Scientist: The target is a molybdenum cofactor carrier from Pseudomonadota, or possibly one domain of it: MIPMIISGGQTGVDRGALDGALNKGALCGGCCPKDRRAEDGVIDDKYPLVPLLKAGYRERTRQNVIDSDATIIIYHSQIAPKSGTELTLKTCISKNKPYLLIDMNVFDVKLSVSYLLQFIQQYHIQKLNFAGPRESGVSGIQQFTQKMVECLIDDIQSLNQ

The starting binder is a nanobody: QVQLVESGGGLVQSGDSLRLSCTASGRSFIILRAGWYRQAPGKRRELVADIFSNQFKFYADSVKGRFTISRDNTKDTVYLQMNSLKPEDTAVYYCNALALGALKDYWGKGTQVTVSS

Predicted starting complex, target first:
Amino acid sequence: MIPMIISGGQTGVDRGALDGALNKGALCGGCCPKDRRAEDGVIDDKYPLVPLLKAGYRERTRQNVIDSDATIIIYHSQIAPKSGTELTLKTCISKNKPYLLIDMNVFDVKLSVSYLLQFIQQYHIQKLNFAGPRESGVSGIQQFTQKMVECLIDDIQSLNQ
Amino acid sequence: QVQLVESGGGLVQSGDSLRLSCTASGRSFIILRAGWYRQAPGKRRELVADIFSNQFKFYADSVKGRFTISRDNTKDTVYLQMNSLKPEDTAVYYCNALALGALKDYWGKGTQVTVSS
């Protein structure tokens, strides 16, 4: 019942989600740019991402929304205009895909996980996309997301006892 | 540029009901997420209920079955129906919303709910 964790592999929310999944042995994946690029260089091969042949950040962002059952959007206080996070939100709305909004300024890890558990159950989610700013845009959001995903996996596993 | 105004708070007895309203000002205002938080003296603000444009609703465990969140998009208003109120529900209740045009969280100034024994 643990959903496959999807992201685009960028620093921040994307990387935190993948690191959380890998640390707990959960399935993860997603699409990344054709050269596996991110703000910190080439995305390490340990992340099981599929590069899109003719695509940069925007196209892989759209594809990850489309390929997933739902998207978790994490931000701090504001979704920056014209950002990849805004593109994610607009794609969710235009494609009529379920989404959840987590303001890191308001939600701690424990509350976020409680939110995610109810969301996953209500929509019967099997592929869960994560999106949000880069680490350079919101310092600490990568670790916040990693902890959230790790705790989510732990809690789902506890429900199976 | 966006203002949230809560109403409907007051002093009630244990077992009573109240309905809180939160109205947003602004033309072409689409609420993507709206919710209610509460804060009792000396405690941190806690989430009570949220509602999303895609009809997902979330309730804190302490209010499940007693509280119902709803929205009226034609009036840019979010409601919290609070039934079977208990003294531990006593708090200032804050409305929170994220609107498409602003893409940031807005907060109301709060409305006091006091539940006596």

Numbering each chain sequentially, where do the two meet?

Colleague: Every structure and binding effect here is inferred by computation, and none is measured. The binder's CDR2 lies across a target strand, Y99 to L101, and a helix bearing Y115, Q118, F119, Q122 and Y123. CDR3 meets target Y75 and the loop from S77 to I79, while framework residues cover target V106 and L111.

Scientist: The first trial is F52I + N54V + L103S + K104T. Binder F52 rests on target L100, L101 and Y115, and N54 hydrogen-bonds to target Y99 and Y123. Binder L103 touches target I79 and E86, and K104 target Q78. What is the effect on binding?

Colleague: Predicted binding suffers, so the start remains the running best. No reliable pose emerges. Smaller side chains may leave both loops undersupported, but no single substitution can be blamed.

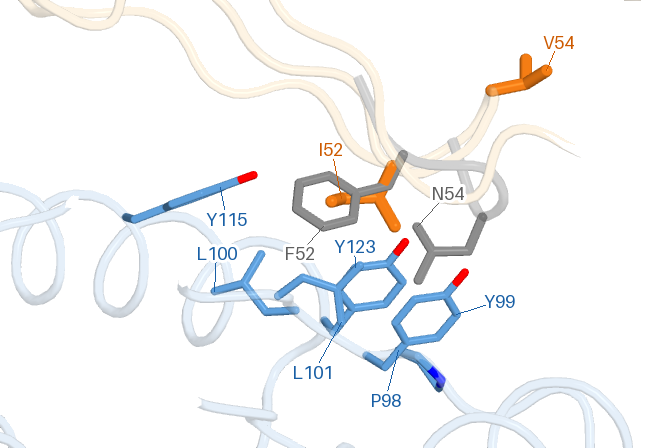
F52I and N54V near target Y99, L100, L101 and Y123, with old side chains gray, new ones orange and target residues blue. Here and below, any dashes link polar atoms that lie close in one sampled model; a bond that most other predictions lack is treated as absent in the text.

Scientist: Binder F56 nestles among target L100, Q118, F119, Q122 and Y123, and the backbone of Y59 bonds to target Q118. If we introduce F52N + F56K + Y59F + L103S, should we expect improvement?

Colleague: No, expect a steep decline. The complex cannot be modelled with confidence. Polar side chains replace three greasy ones, which plausibly suits this largely hydrophobic surface poorly.

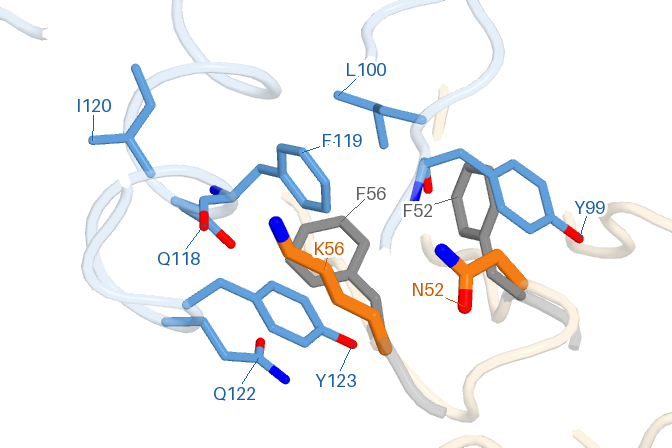
F56K and F52N, overlaid on the earlier pose, near target L100, F119 and Y123.

Scientist: Would R33L + K57L + L103D + D105E help engage the target? Binder R33 and D105 hydrogen-bond to target Y75, K57 grazes target Q118 and Q122, and L103 lies against target I79.

Colleague: No, it should hinder engagement badly, and the pose becomes uncertain. The bonds to target Y75 may be disrupted, and the new aspartate would put a negative charge near target E86.

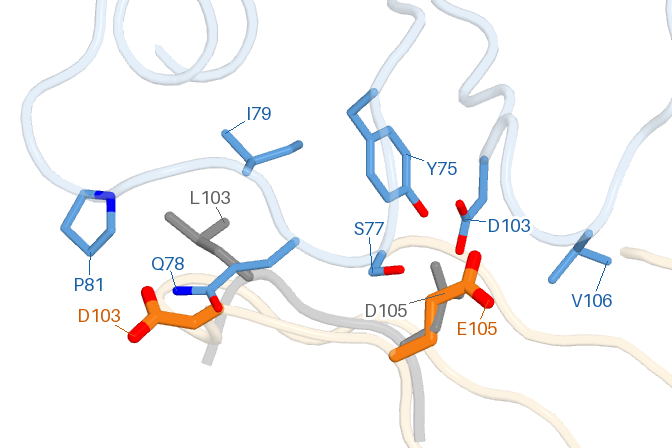
D105E and L103D, overlaid on the earlier pose, near target Y75, I79 and D103.

Scientist: Binder Q55 only brushes target Q122 and Y123. Does Q55->H gain or lose affinity?

Colleague: Neither; predicted affinity is about the same, and we keep the start. The histidine makes no lasting contact, so this position probably contributes little here.

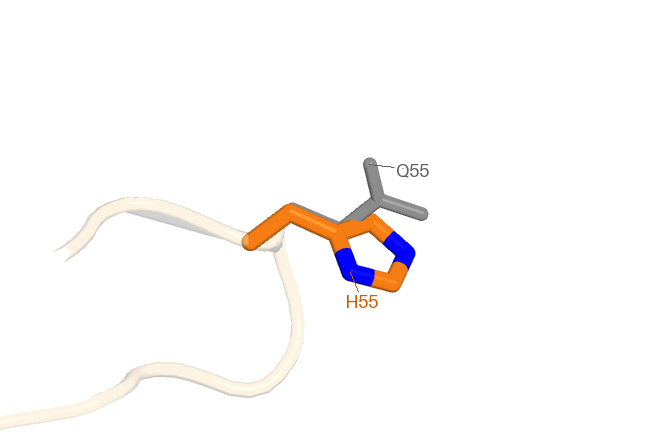
Q55->H, with no target residue close enough to be drawn.

Scientist: Binder L32 touches target L89, D50 hydrogen-bonds to target Y115, and S53 to target Y99. Should I expect L32G + D50Y + F52V + S53V to leave binding intact or change it?

Colleague: Change it, much for the worse, in the prediction. No trustworthy pose results. Shrinking binder L32 and F52 likely removes packing, while a tyrosine at 50 could crowd target Y115.

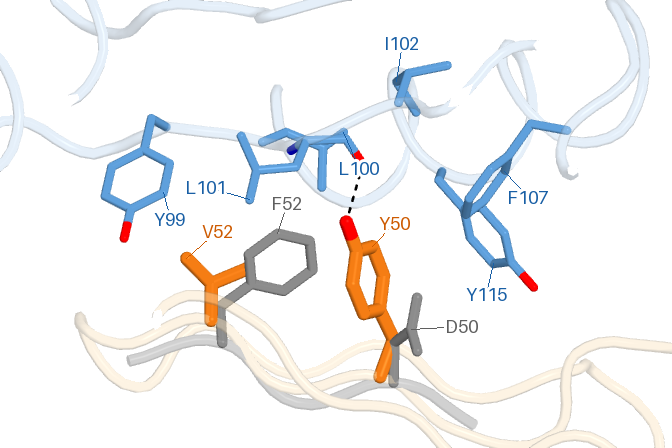
F52V and D50Y near target L100, L101 and Y115.

Scientist: Binder N54 bonds to the backbone of target Y99 and, through its own backbone, to target Y123. Up, down or flat after N54->Y?

Colleague: Sharply up, as predicted, and this becomes the running best. The tyrosine keeps a bond to the target's Y99 backbone and lays its ring against target P98, Y99 and Y123. Binder L32 also reaches target I93, and R33 trades target Y75 for the backbone of target L101. The likely benefit is covering a ring-rich patch while still satisfying a polar group.

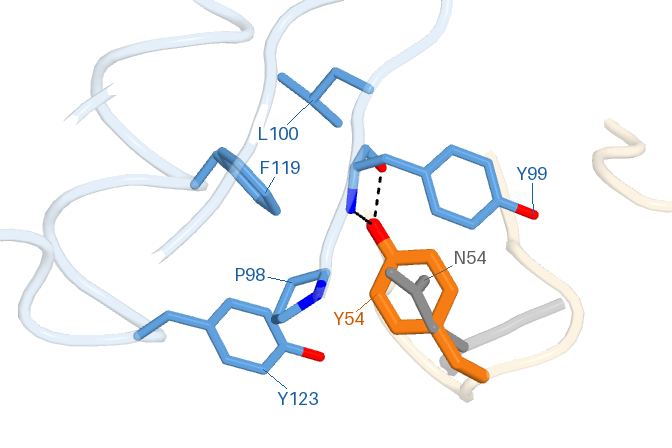
N54->Y beside target P98, Y99 and Y123.

Scientist: With Y54 in place, binder F58 leans on target Y115 and Q118. How would you characterize F58->I?

Colleague: Strongly unfavorable for predicted binding. Isoleucine touches the same residues, but binder F52 loses target Y115 and binder L47 loses target F107. Perhaps the flat ring holds this region together in a way a branched side chain cannot.

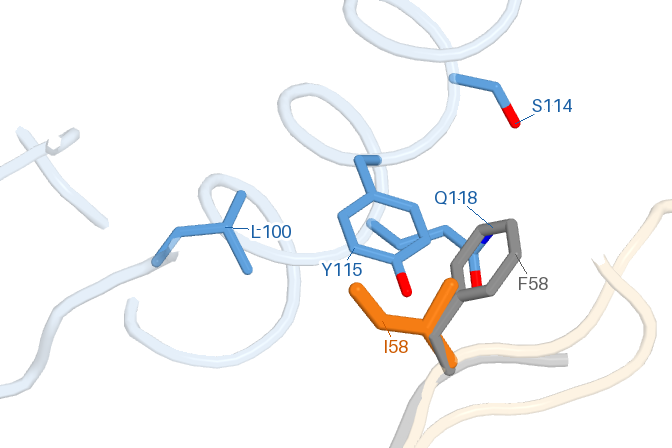
F58->I beside target Y115 and Q118.

Scientist: Binder F56 and F58 lie along the target helix, L98 touches target Y75 and L101, and D105 sits near the like-charged target D103. Should F56L + F58I + L98F + D105N improve the binder?

Colleague: No, expect a decline. Binder L56 retains only target F119 and Q122, and I58 still meets target Y115 and Q118. However, binder F98 extends to target I79 and L89, and N105 bonds to target D103 as well as Y75. Those gains may explain why the drop is milder than with F58->I alone, though their effects cannot be separated.

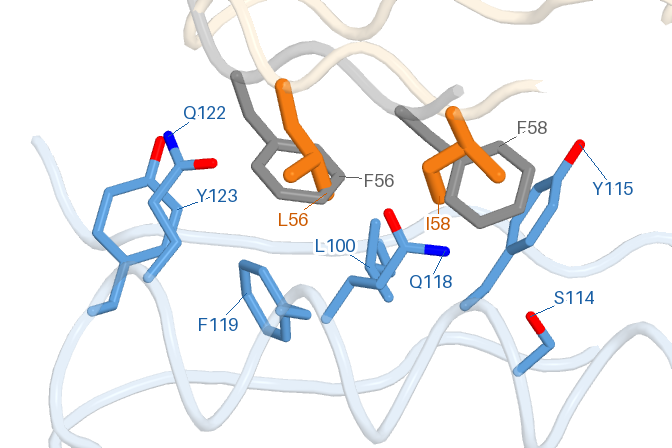
F56L and F58I against target Y115, Q118, F119 and Q122.

Scientist: Would F58->R, again replacing the ring against target Y115 and Q118, help engagement?

Colleague: No, it should hinder it greatly. Arginine reaches target L100, F107 and Y115 and bonds to the target's L101 backbone. But binder R33 loses that same backbone bond, D50 its bond to target Y115, and L47 its contact with target L111. The arginine seems to displace useful interactions while bringing charge into a greasy area.

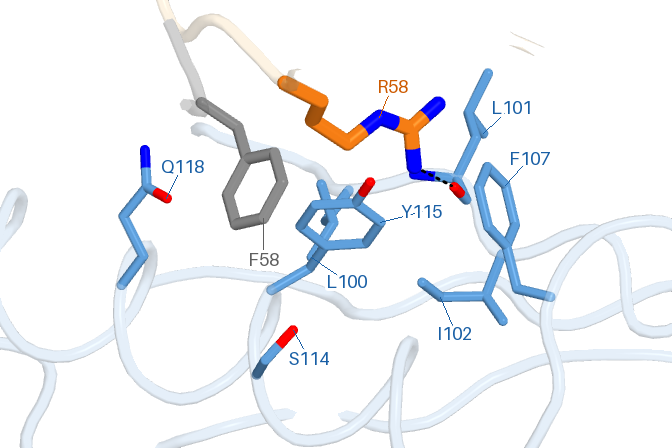
F58->R among target L100, L101, F107 and Y115.

Scientist: Binder R33 holds target L101, and F52 spans target Y99 to L101 and Y115. Binder S53 skims target Y99, while A102 has no stable partner. Does R33S + F52W + S53G + A102G gain or lose affinity?

Colleague: It loses a great deal of predicted affinity, with no dependable pose. Removing the arginine, enlarging the ring or loosening the loops with glycines could each contribute.

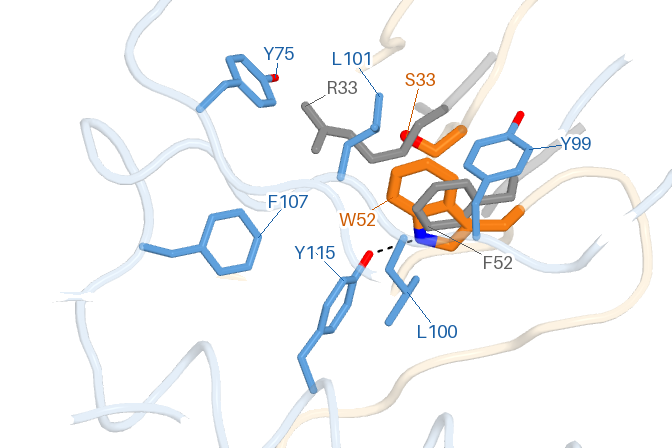
F52W and R33S near target Y75, L101 and Y115.

Scientist: Does F56->P leave binding intact or change it? That removes the ring tucked among target L100, Q118, F119, Q122 and Y123.

Colleague: The prediction changes much for the worse, and the binder cannot be placed confidently. Proline presumably leaves the ring's space unfilled in this design, and it also constrains the backbone.

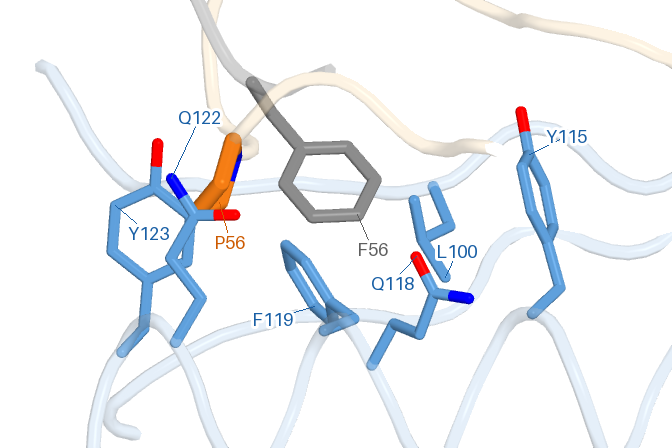
F56->P, overlaid on the earlier pose, near target F119, Q122 and Y123.

Scientist: Binder L103 touches target I79 and E86 and pairs its backbone with that of I79. Up, down or flat after L103->I?

Colleague: Predicted flat, so leucine stays. Isoleucine preserves both interactions with target I79 and exchanges target E86 for L89. A hydrophobic residue of similar size apparently serves equally well.

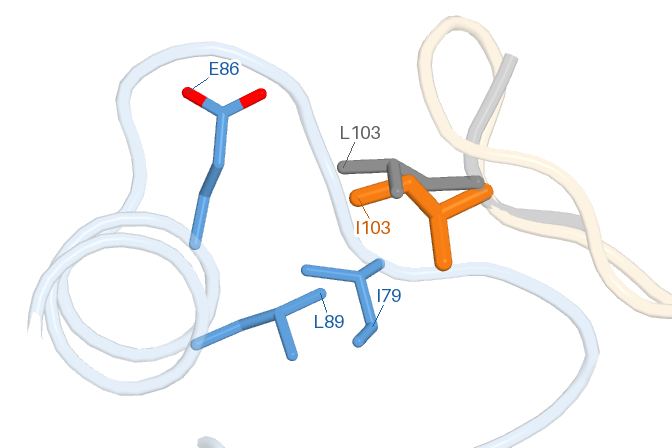
L103->I near target I79, E86 and L89.

Scientist: What is the effect of F56->V, at the ring that contacts target L100 and the helix from Q118 to Y123?

Colleague: Predicted binding suffers heavily. Valine only grazes target Q118, Q122 and Y123, and binder R33 loses its bond to target L101. New bonds form elsewhere, including binder S53 to target Y99, but evidently do not make up for the lost packing.

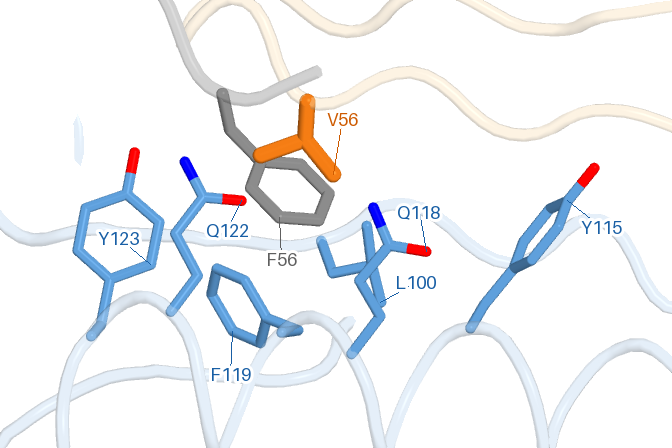
F56->V near target Q118, Q122 and Y123.

Scientist: Binder F52 covers the target strand and Y115, and F56 sits against the helix. Binder L98 touches target Y75 and L101, and K104 target Q78. Should we expect improvement from F52Y + F56P + L98F + K104R?

Colleague: Yes, improvement is expected, and all four enter the running best. Binder Y52 keeps the packing and adds hydrogen bonds to target Y115 and the L101 backbone. Binder F98 adds target I79 and L89, and R104 stays against target Q78. Binder P56 touches only target Y123, but F58 now reaches target L100 and F119, and the K57 backbone bonds to target Q122.

Binder F58 thus seems to take over some of the old F56's role, which may be why proline is tolerated here despite faring so poorly alone. No one substitution can take the credit.

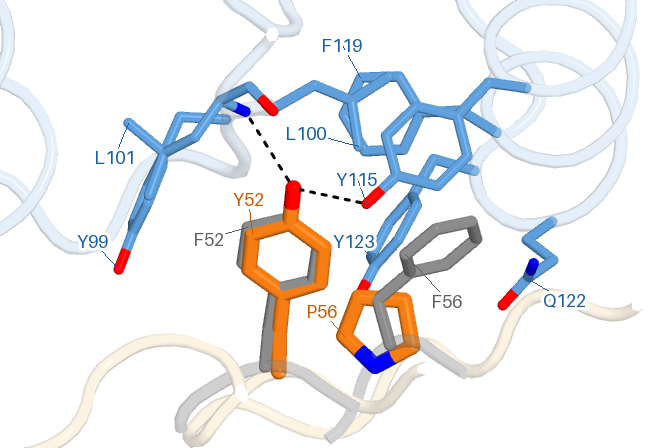
F52Y and F56P near target L101, Y115 and Y123.

Scientist: Now binder L32 touches target L89 and I93, and Y52 bonds to target L101 and Y115. Binder F98 lies among target Y75, I79, L89 and L101, and the A102 backbone bonds to target Q78. Would L32A + Y52W + F98W + A102L help?

Colleague: No, it should hinder engagement severely. Binder W98 and L102 preserve their contacts, but A32 gives up target L89 and I93, and W52 loses the bond to target L101. Binder Y54 also loses target P98, Y99 and Y123, suggesting that the changes push CDR2 out of position.

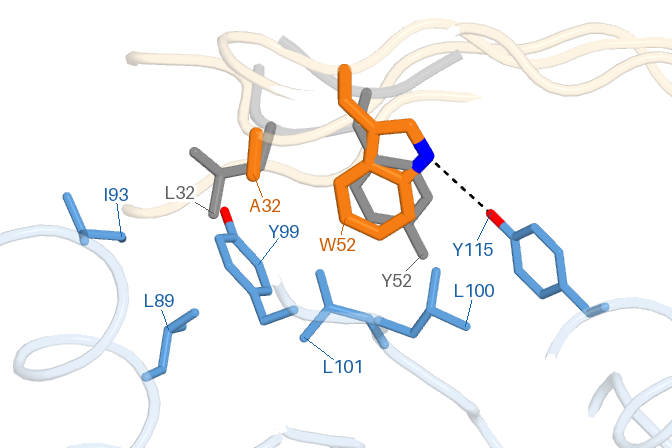
Y52W and L32A near target L89, I93, L101 and Y115.

Scientist: Binder D50 bonds to target Y115, and Y54 covers target P98, Y99 and Y123. Binder L103 touches target I79, P81 and E86, and R104 target Q78. Does D50M + Y54I + L103W + R104S gain or lose affinity?

Colleague: It loses substantially in the prediction. Binder W103 adds target L89, K90 and a bond to E86, and S104 keeps target Q78. Yet binder M50 cannot retain the bond to target Y115, and I54 abandons its patch, merely skimming target N96. The CDR2 losses probably outweigh the CDR3 gains.

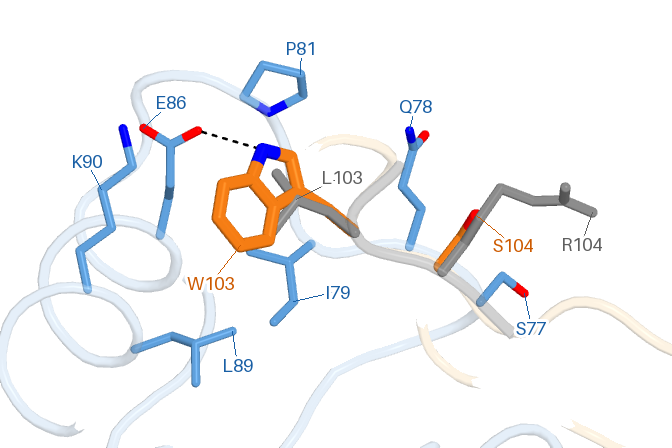
L103W and R104S near target Q78, I79, E86, L89 and K90.

Scientist: Binder A102 bonds to target Q78 through its backbone. Does A102->S leave binding intact or change it?

Colleague: It should leave it intact, and we keep alanine. Serine makes the same backbone bond, so its hydroxyl appears to add nothing.

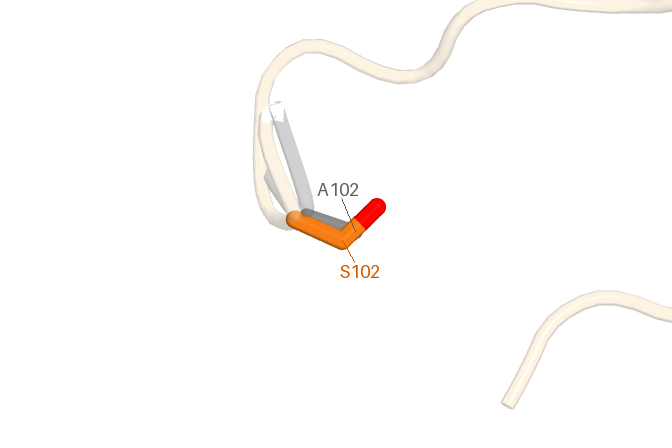
A102->S, with no target residue close enough to be drawn.

Scientist: Binder Y52 bonds to target L101 and Y115, and Y54 to target Y99. Binder P56 touches target Y123, and F58 target L100, Y115, Q118 and F119. Up, down or flat after Y52F + Y54F + P56L + F58I?

Colleague: Predicted down. Both phenylalanines keep much of their packing but lose those hydrogen bonds, although the binder's F54 backbone bonds to target Y123. Binder L56 gains target F119 and Q122, while I58 loses target L100 and F119. The missing hydroxyls and the missing ring at 58 could both contribute.

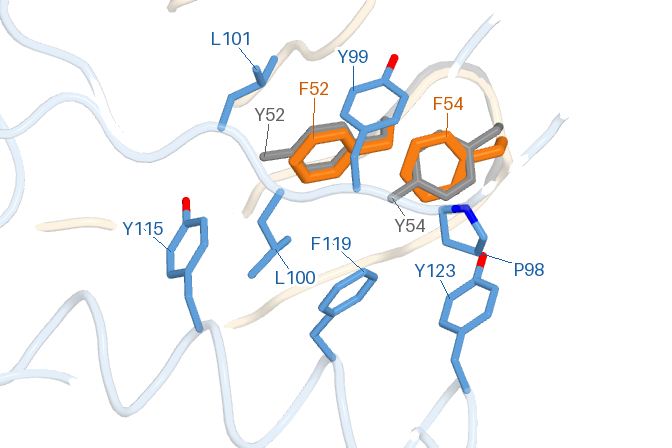
Y52F and Y54F near target P98, Y99, L101, Y115 and Y123.

Scientist: Which design comes out best overall?

Colleague: The one carrying F52Y + N54Y + F56P + L98F + K104R, with a confidently modelled interface and far better predicted binding than the start: QVQLVESGGGLVQSGDSLRLSCTASGRSFIILRAGWYRQAPGKRRELVADIYSYQPKFYADSVKGRFTISRDNTKDTVYLQMNSLKPEDTAVYYCNAFALGALRDYWGKGTQVTVSS

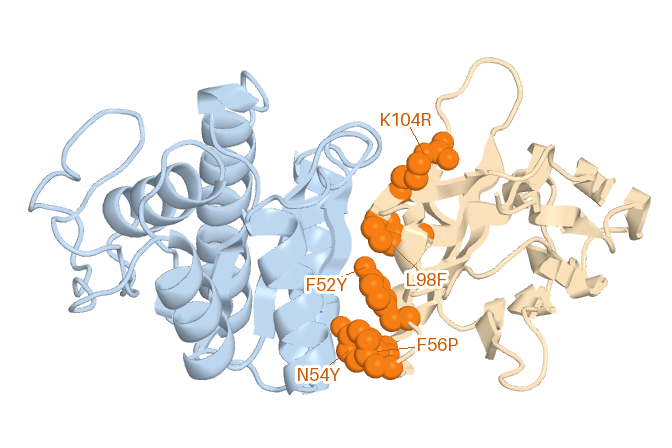
The whole final complex, with the target pale blue, the binder pale orange and side chains that differ from the start as orange spheres.

Scientist: So what does this target want from a binder?

Colleague: The predictions favor aromatic CDR2 side chains across the target's strand and helix. The clearest case is tyrosine at binder 54, covering target P98, Y99 and Y123 and bonding to the backbone. Binder 58 prefers phenylalanine to isoleucine or arginine. Tyrosine at binder 52, bonding to target L101 and Y115, and phenylalanine at 98, reaching target I79 and L89, also look suitable, though their support comes from combined substitutions.

Around that core, the best design keeps binder R33, D50 and D105 as hydrogen-bond partners, L32 against target L89 and I93, and a hydrophobic residue at 103 against target I79. Binder 55, 102 and 103 tolerate the modest changes tried. The predictions argue against shrinking binder F56 on its own, putting charge into the hydrophobic patches, or gaining peripheral contacts at the expense of CDR2.